Fitting an antibody to an archaeal nucleotidyltransferase domain-containing protein

How does a binder cover greasy side chains when charged ones sit right beside them? The site on our target, an archaeal nucleotidyltransferase domain-containing protein, mixes both on a helical surface next to a loop. Burying hydrocarbon generally pays, but polar groups that lose their water need new partners.

The target sequence is: MSKRKTSTISIKQMLEEIKTRLVSTFDPKKIILFGSYAWGDPREASDLDLYIIMKSADPPHRRTVKVVDILWDLLEEQDMDILVVTPEELETQLHKGDPFVKEIIERGEILYERDNE

Our starting antibody Fv is: VH: EVQLVESGGGLVQPGGSLRLSCAASGFTYSPLVIHWVRQAPGKGLEWLGEIYAYMGYTDYADSVKGRFTISADTSKNTAYLQMNSLRAEDTAVYYCARPVLDPDGTYFDYWGQGTLVTVSS VL: DIQMTQSPSSLSASVGDRVTITCRASQDIKKALAWYQQKPGKAPKLLIYSASSLQSGVPSRFSGSGSGTDFTLTISSLQPEDFATYYCQQSAGDPFTFGQGTKVEIK

Co-folded model of the target and the binder:
Amino acid sequence: MSKRKTSTISIKQMLEEIKTRLVSTFDPKKIILFGSYAWGDPREASDLDLYIIMKSADPPHRRTVKVVDILWDLLEEQDMDILVVTPEELETQLHKGDPFVKEIIERGEILYERDNE
Amino acid sequence: EVQLVESGGGLVQPGGSLRLSCAASGFTYSPLVIHWVRQAPGKGLEWLGEIYAYMGYTDYADSVKGRFTISADTSKNTAYLQMNSLRAEDTAVYYCARPVLDPDGTYFDYWGQGTLVTVSS
Amino acid sequence: DIQMTQSPSSLSASVGDRVTITCRASQDIKKALAWYQQKPGKAPKLLIYSASSLQSGVPSRFSGSGSGTDFTLTISSLQPEDFATYYCQQSAGDPFTFGQGTKVEIK
């Protein structure tokens, strides 16, 4: 029956834990918070919207499966919308002028960015 | 410390059924993720399918799709391979394996010892 | 399905020899390739992942190289415990597939 989302930690603490796990496991290039938690007025049922840029030889669905798998326990407390792209895919989407991707890059809150190029 | 243990292999007639178990232990923080791989006598390795138990995600190789089902009991940290409509070519050692979490593919750093399934009349 | 073709199917070598095994994918798999060692009656053991990364606890005489479609496993100085069958495995596409194996025997 019901999906009771009972958070034991704050959104800030949850984002820090997400960042820690993703960085240690996948070494992403960048993690971006987008949507209502970044630029809107989040409601109680709002998703945490995450855009993760990382190098990967995996197909897109496999990347998502792996990310969801390490965040499983946090997903019991908070719904998330998780997008995982490679740098090459991002470049392609920006070249095409994808308005959704452009909005994420321009308006999103950078949670993590790797120092190197 | 970290172990995967298969059980449930044996002799079965063609058309029969058998359920294999893969008990996982010693994984400190890990959700239950199991892949099944088989090896016919004197032959190479064949990937059969997978389960990510917390997501309810499964996938199967075409050679076994519709005949084999992978399931899990997270309370027992155990995955299962239900094999139906067994054929002689299903005779093999069956391994369960656990993947390394890596962004550049899926690789199996832990394997069970294997359990033999023999399908013959 | 992505087919993985290993070469040779078997080889004979002496302790101290340099051994090279190749694996060819039927399509571009980037670096999504592993190498396994298997001894009779035992489960496979992961040696190399991501084409060239050495698994923890594996001796440095093992090395992997390649990307795309052509991959190589090299044993720089063969040891008595290295006589086994070696498999490559791709995970770039579903289903995951293995090469047919390369048996390395004592000469």

Binder residues carry the prefix VH or VL, and residues without one belong to the target. Numbering runs sequentially along each chain. Every structure and every effect on binding here is computed, not measured.

What happens if we begin with VH M55→L in CDR-H2? Computed binding stays about level, and the starting design remains the current lead. Methionine rests against the target's helical V65 and V68, while leucine keeps only V68. The contact with V65 from this position appears dispensable.

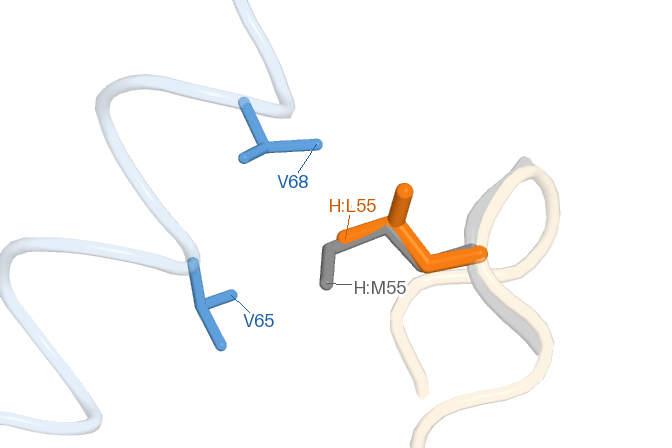
VH M55→L beside V65 and V68, with the old side chain gray, the new one orange and target residues blue. Here and below, any dashes link polar atoms that lie close in one sampled model; some don't hold up in repeat predictions, and the text doesn't count them.

How does VH P103→T in CDR-H3 fare? It is disfavored by the calculation. Proline lies against F26, and its backbone hydrogen-bonds to S56 and A57. Threonine trades all that for a backbone bond to K66, while VH D102 loses its own bond to K66 and VH L101 leaves T25 and I70. Proline's rigid ring probably holds this loop in a shape that fits.

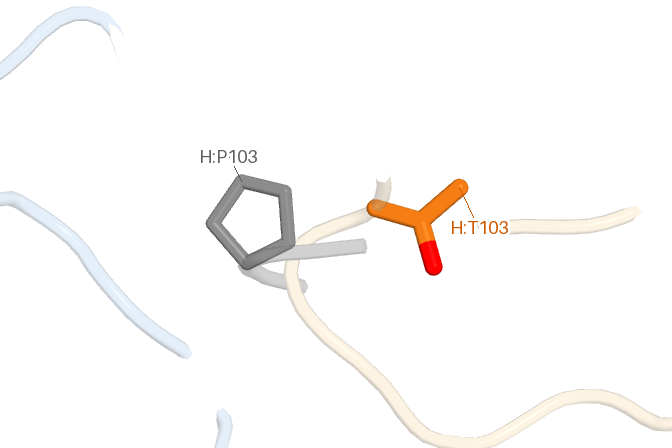
VH P103→T, with the old binder laid onto the new pose.

Now, what would you expect from VL F96→E in CDR-L3? Computed binding goes down. Phenylalanine leans on R62, and glutamate forms a salt bridge with it instead. Although the VH Y29 backbone gains a hydrogen bond to W72, VH D104 and VH G105 let go of A57 and D58. Since R62 already pairs with VH E50 and VL D94, another acid may be worth less than an aromatic cover.

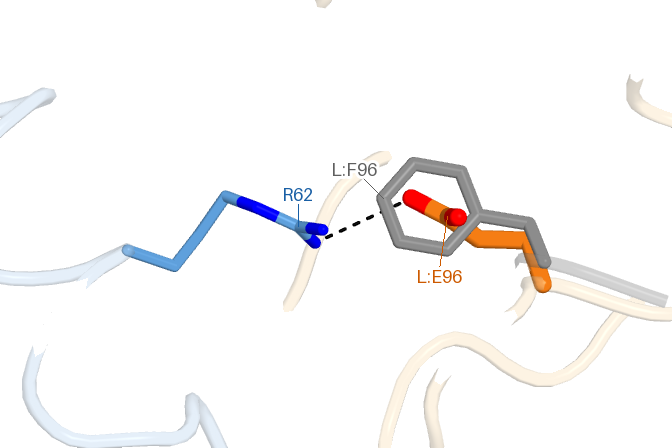
VL F96→E next to the target's R62.

What about VH Y54→L in CDR-H2? This variant is a poorer predicted binder. Tyrosine sits against W72, and leucine reaches both W72 and V68, but elsewhere VH D104 loses its hold on A57. A flat ring may suit tryptophan better, though the distant loss could also matter.

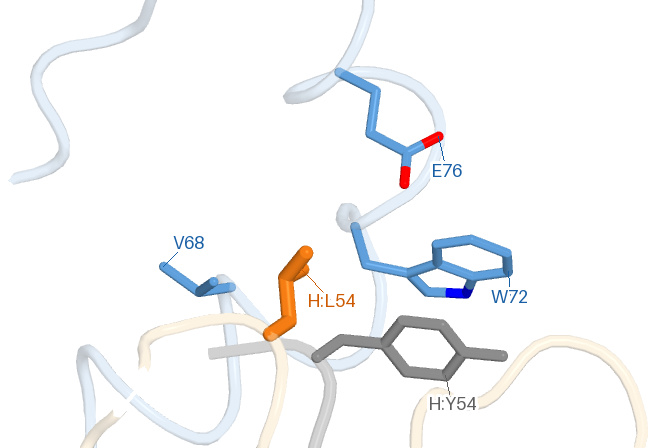
VH Y54→L with the target's V68, W72 and E76.

Where does VL S91→W in CDR-L3 take us? The variant is expected to be a weaker binder. Serine only grazes D58, and the much larger tryptophan merely brushes A57, D58 and P59. Meanwhile VH P103 and VH D104 lose their hydrogen bonds to A57, suggesting that the bulk disturbs CDR-H3 without finding a seat of its own.

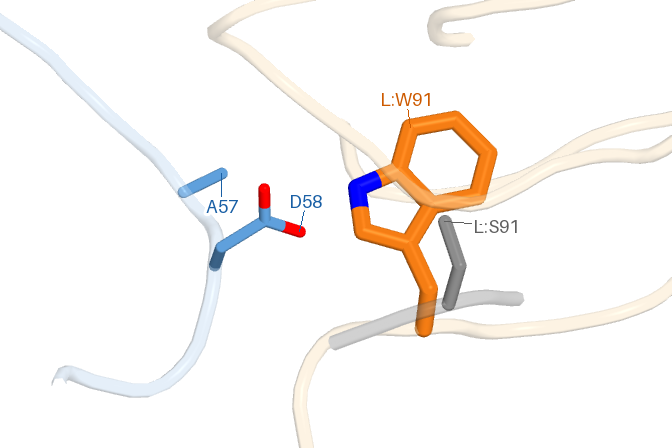
VL S91→W near the target's A57 and D58.

Back in CDR-H2, what does VH M55→I do? Computed binding goes up, and this variant becomes the current lead. Where methionine met V65 and V68, isoleucine meets V68, D69 and W72. VL K30 also gains a hydrogen bond to the S56 backbone, though VH D104 stops packing against A57. Since leucine made little difference, the benefit probably comes from shape: isoleucine branches closer to the backbone.

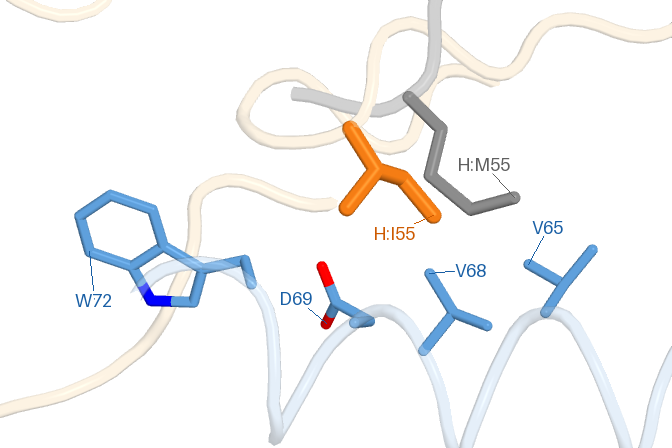
VH M55→I among the target's V65, V68, D69 and W72.

And if we follow with VH I55→F? The calculation disfavors it, so isoleucine stays. The ring contacts T64, V65 and V68, giving up D69 and W72. Around it, VH Y54 gains V68, VH Y57 moves from V65 to H61, VH Y52 loses D69 and VH L101 loses T25. Phenylalanine seems too large to fit without rearranging the interface.

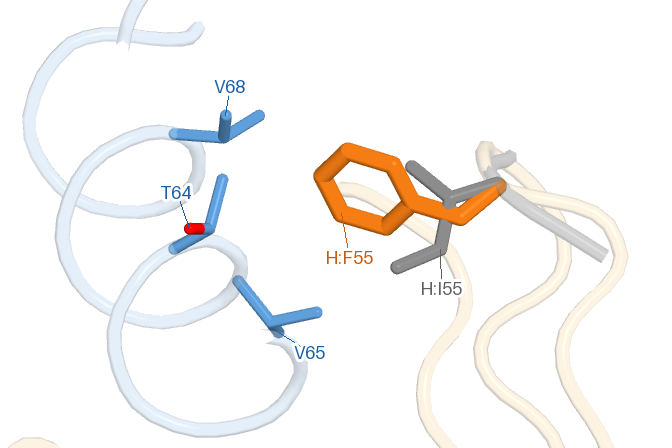
VH I55→F with T64, V65 and V68, the old binder overlaid on the new pose.

What follows from VH Y29→L in CDR-H1? It is a far poorer predicted binder than the current lead. Tyrosine scarcely reaches W72, and leucine only skims W72 and E76, so direct contacts do not explain the drop. Elsewhere, VH Y52, VH I55 and VH Y57 lose D69, V68 and V65 respectively, while VH Y54 picks up V68 and VH Y57 finds H61. The tyrosine may support the binding loops from within.

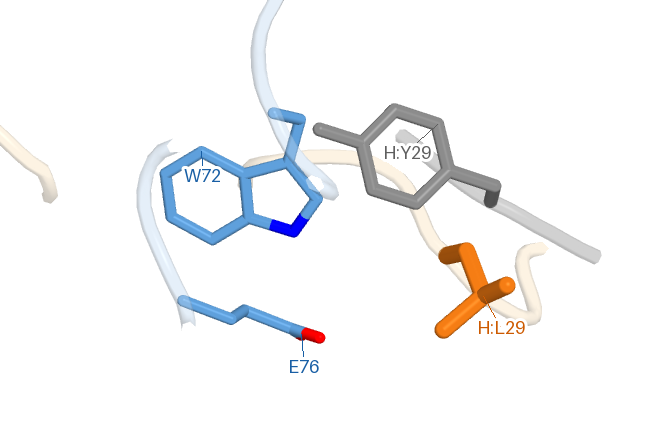
VH Y29→L with W72 and E76, the old binder overlaid on the new pose.

How would you judge VH Y57→F in CDR-H2? Computed binding falls. Only a hydroxyl is removed, yet the ring moves from V65 to H61 and the binder shifts on the target. New contacts, including a salt bridge from VH R98 to D69, apparently fail to repay the packing lost on D69, V68 and T25.

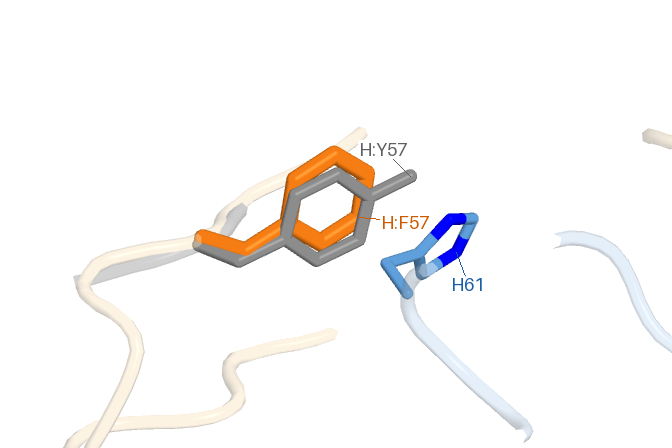
VH Y57→F beside H61, the old binder overlaid on the new pose.

What comes of VH P31→S in CDR-H1? This variant is expected to be a stronger binder, and it becomes the current lead, keeping VH I55. Proline simply rests against D69, whereas serine hydrogen-bonds to it. A small donor plausibly suits a carboxylate better than a hydrocarbon ring does.

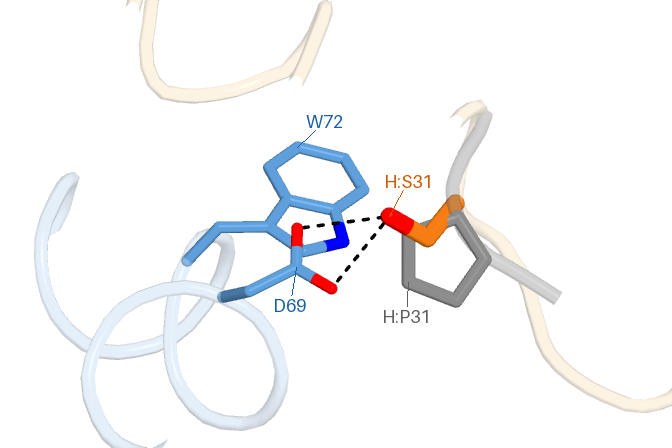
VH P31→S with the target's D69 and W72.

Turning to CDR-H3, what is the effect of VH D104→I? Computed binding is essentially unchanged, so we keep aspartate. It hydrogen-bonds to the A57 backbone, while isoleucine lies against K55 and bonds to A57 and D58 from main chain to main chain. These look like comparable ways of holding the target's loop.

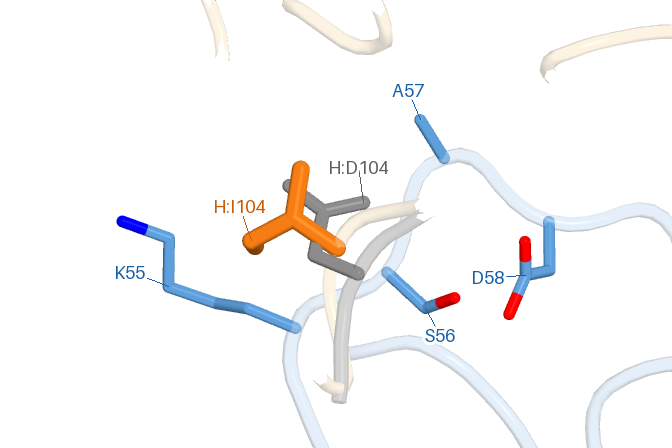
VH D104→I along the target's K55, S56, A57 and D58.

How does VH S31→K in CDR-H1 compare? It is disfavored by the calculation, and serine stays. Lysine lies against D69 and I70, replacing serine's hydrogen bond without forming a salt bridge, and VH D104 loses its bond to A57. Opposite charges presumably help only when geometry lets them meet.

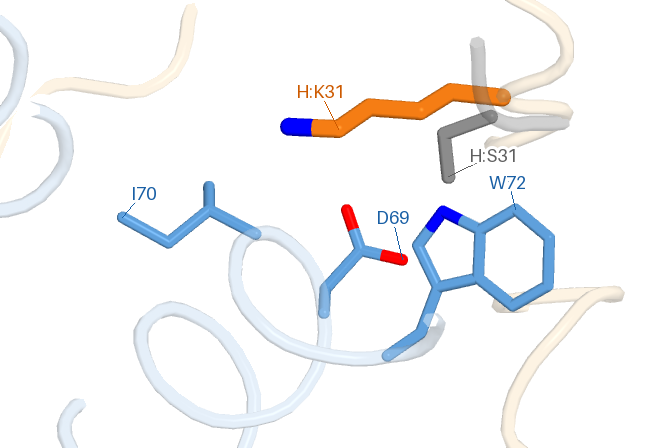
VH S31→K with the target's D69, I70 and W72.

What would VL D94→Y do in CDR-L3? The result is a poorer predicted binder. Aspartate hydrogen-bonds to H61 and forms a salt bridge with R62. Tyrosine touches both and hydrogen-bonds to R62, but it is neutral, and the missing charge pair is the likely cost.

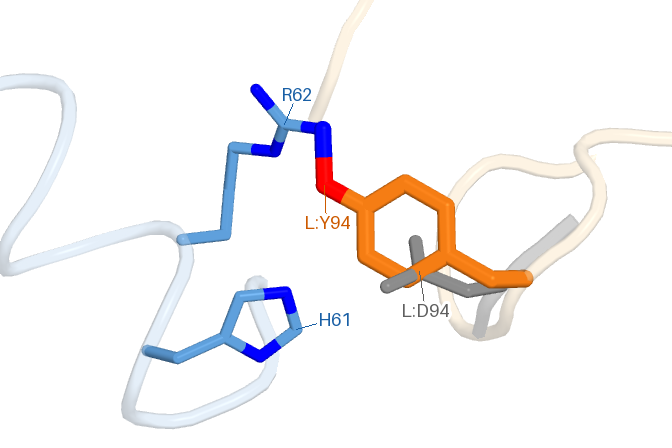
VL D94→Y beside the target's H61 and R62.

And VH V33→T in CDR-H1? Computed binding goes down. These similarly shaped residues both make only glancing contact with D69, so the contacts offer no explanation.

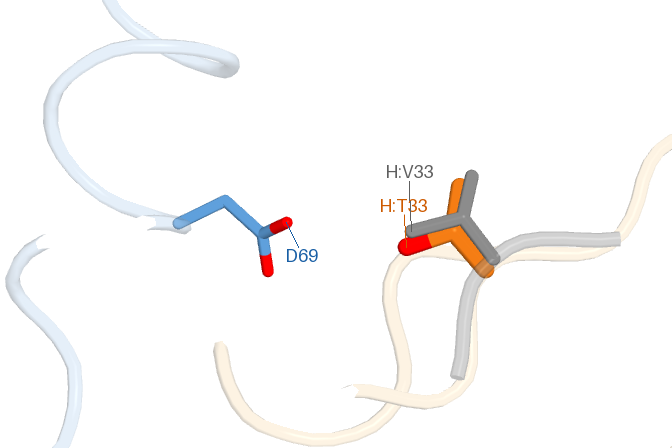
VH V33→T near the target's D69.

The best design overall therefore carries VH P31→S/M55→I. It is expected to be a far stronger binder than the start, with moderate confidence in its modelled interface.

Its sequence is: VH: EVQLVESGGGLVQPGGSLRLSCAASGFTYSSLVIHWVRQAPGKGLEWLGEIYAYIGYTDYADSVKGRFTISADTSKNTAYLQMNSLRAEDTAVYYCARPVLDPDGTYFDYWGQGTLVTVSS VL: DIQMTQSPSSLSASVGDRVTITCRASQDIKKALAWYQQKPGKAPKLLIYSASSLQSGVPSRFSGSGSGTDFTLTISSLQPEDFATYYCQQSAGDPFTFGQGTKVEIK

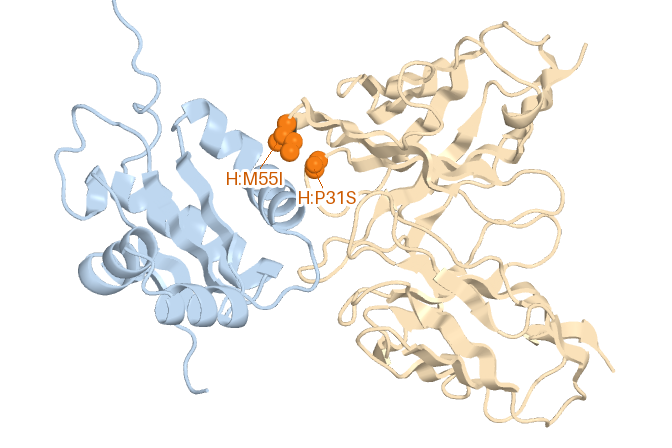
The final complex, with the target pale blue, the binder pale orange and the side chains of VH P31→S/M55→I as orange spheres.

So what does this target want? Along its helix, the predictions favor isoleucine at VH 55, which ends up against V65, V68 and D69, flanked by tyrosines at VH 52, 54 and 57, with a small hydrogen-bond donor at VH 31 for D69. At R62 they favor the acids VH E50 and VL D94 together with the aromatic VL F96. In CDR-H3, VH L101 covers T25 and I70, VH P103 covers F26, and hydrogen bonds involving the backbone secure A57, D58 and K66, with either aspartate or isoleucine tolerated at VH 104.

The predictions argue against large rings at VH 55 or VL 91, lysine at VH 31, and swapping the acidic or aromatic partners of R62 for the other kind. They also favor keeping the proline at VH 103, along with VH Y29 and VH V33, which matter although they hardly meet the target.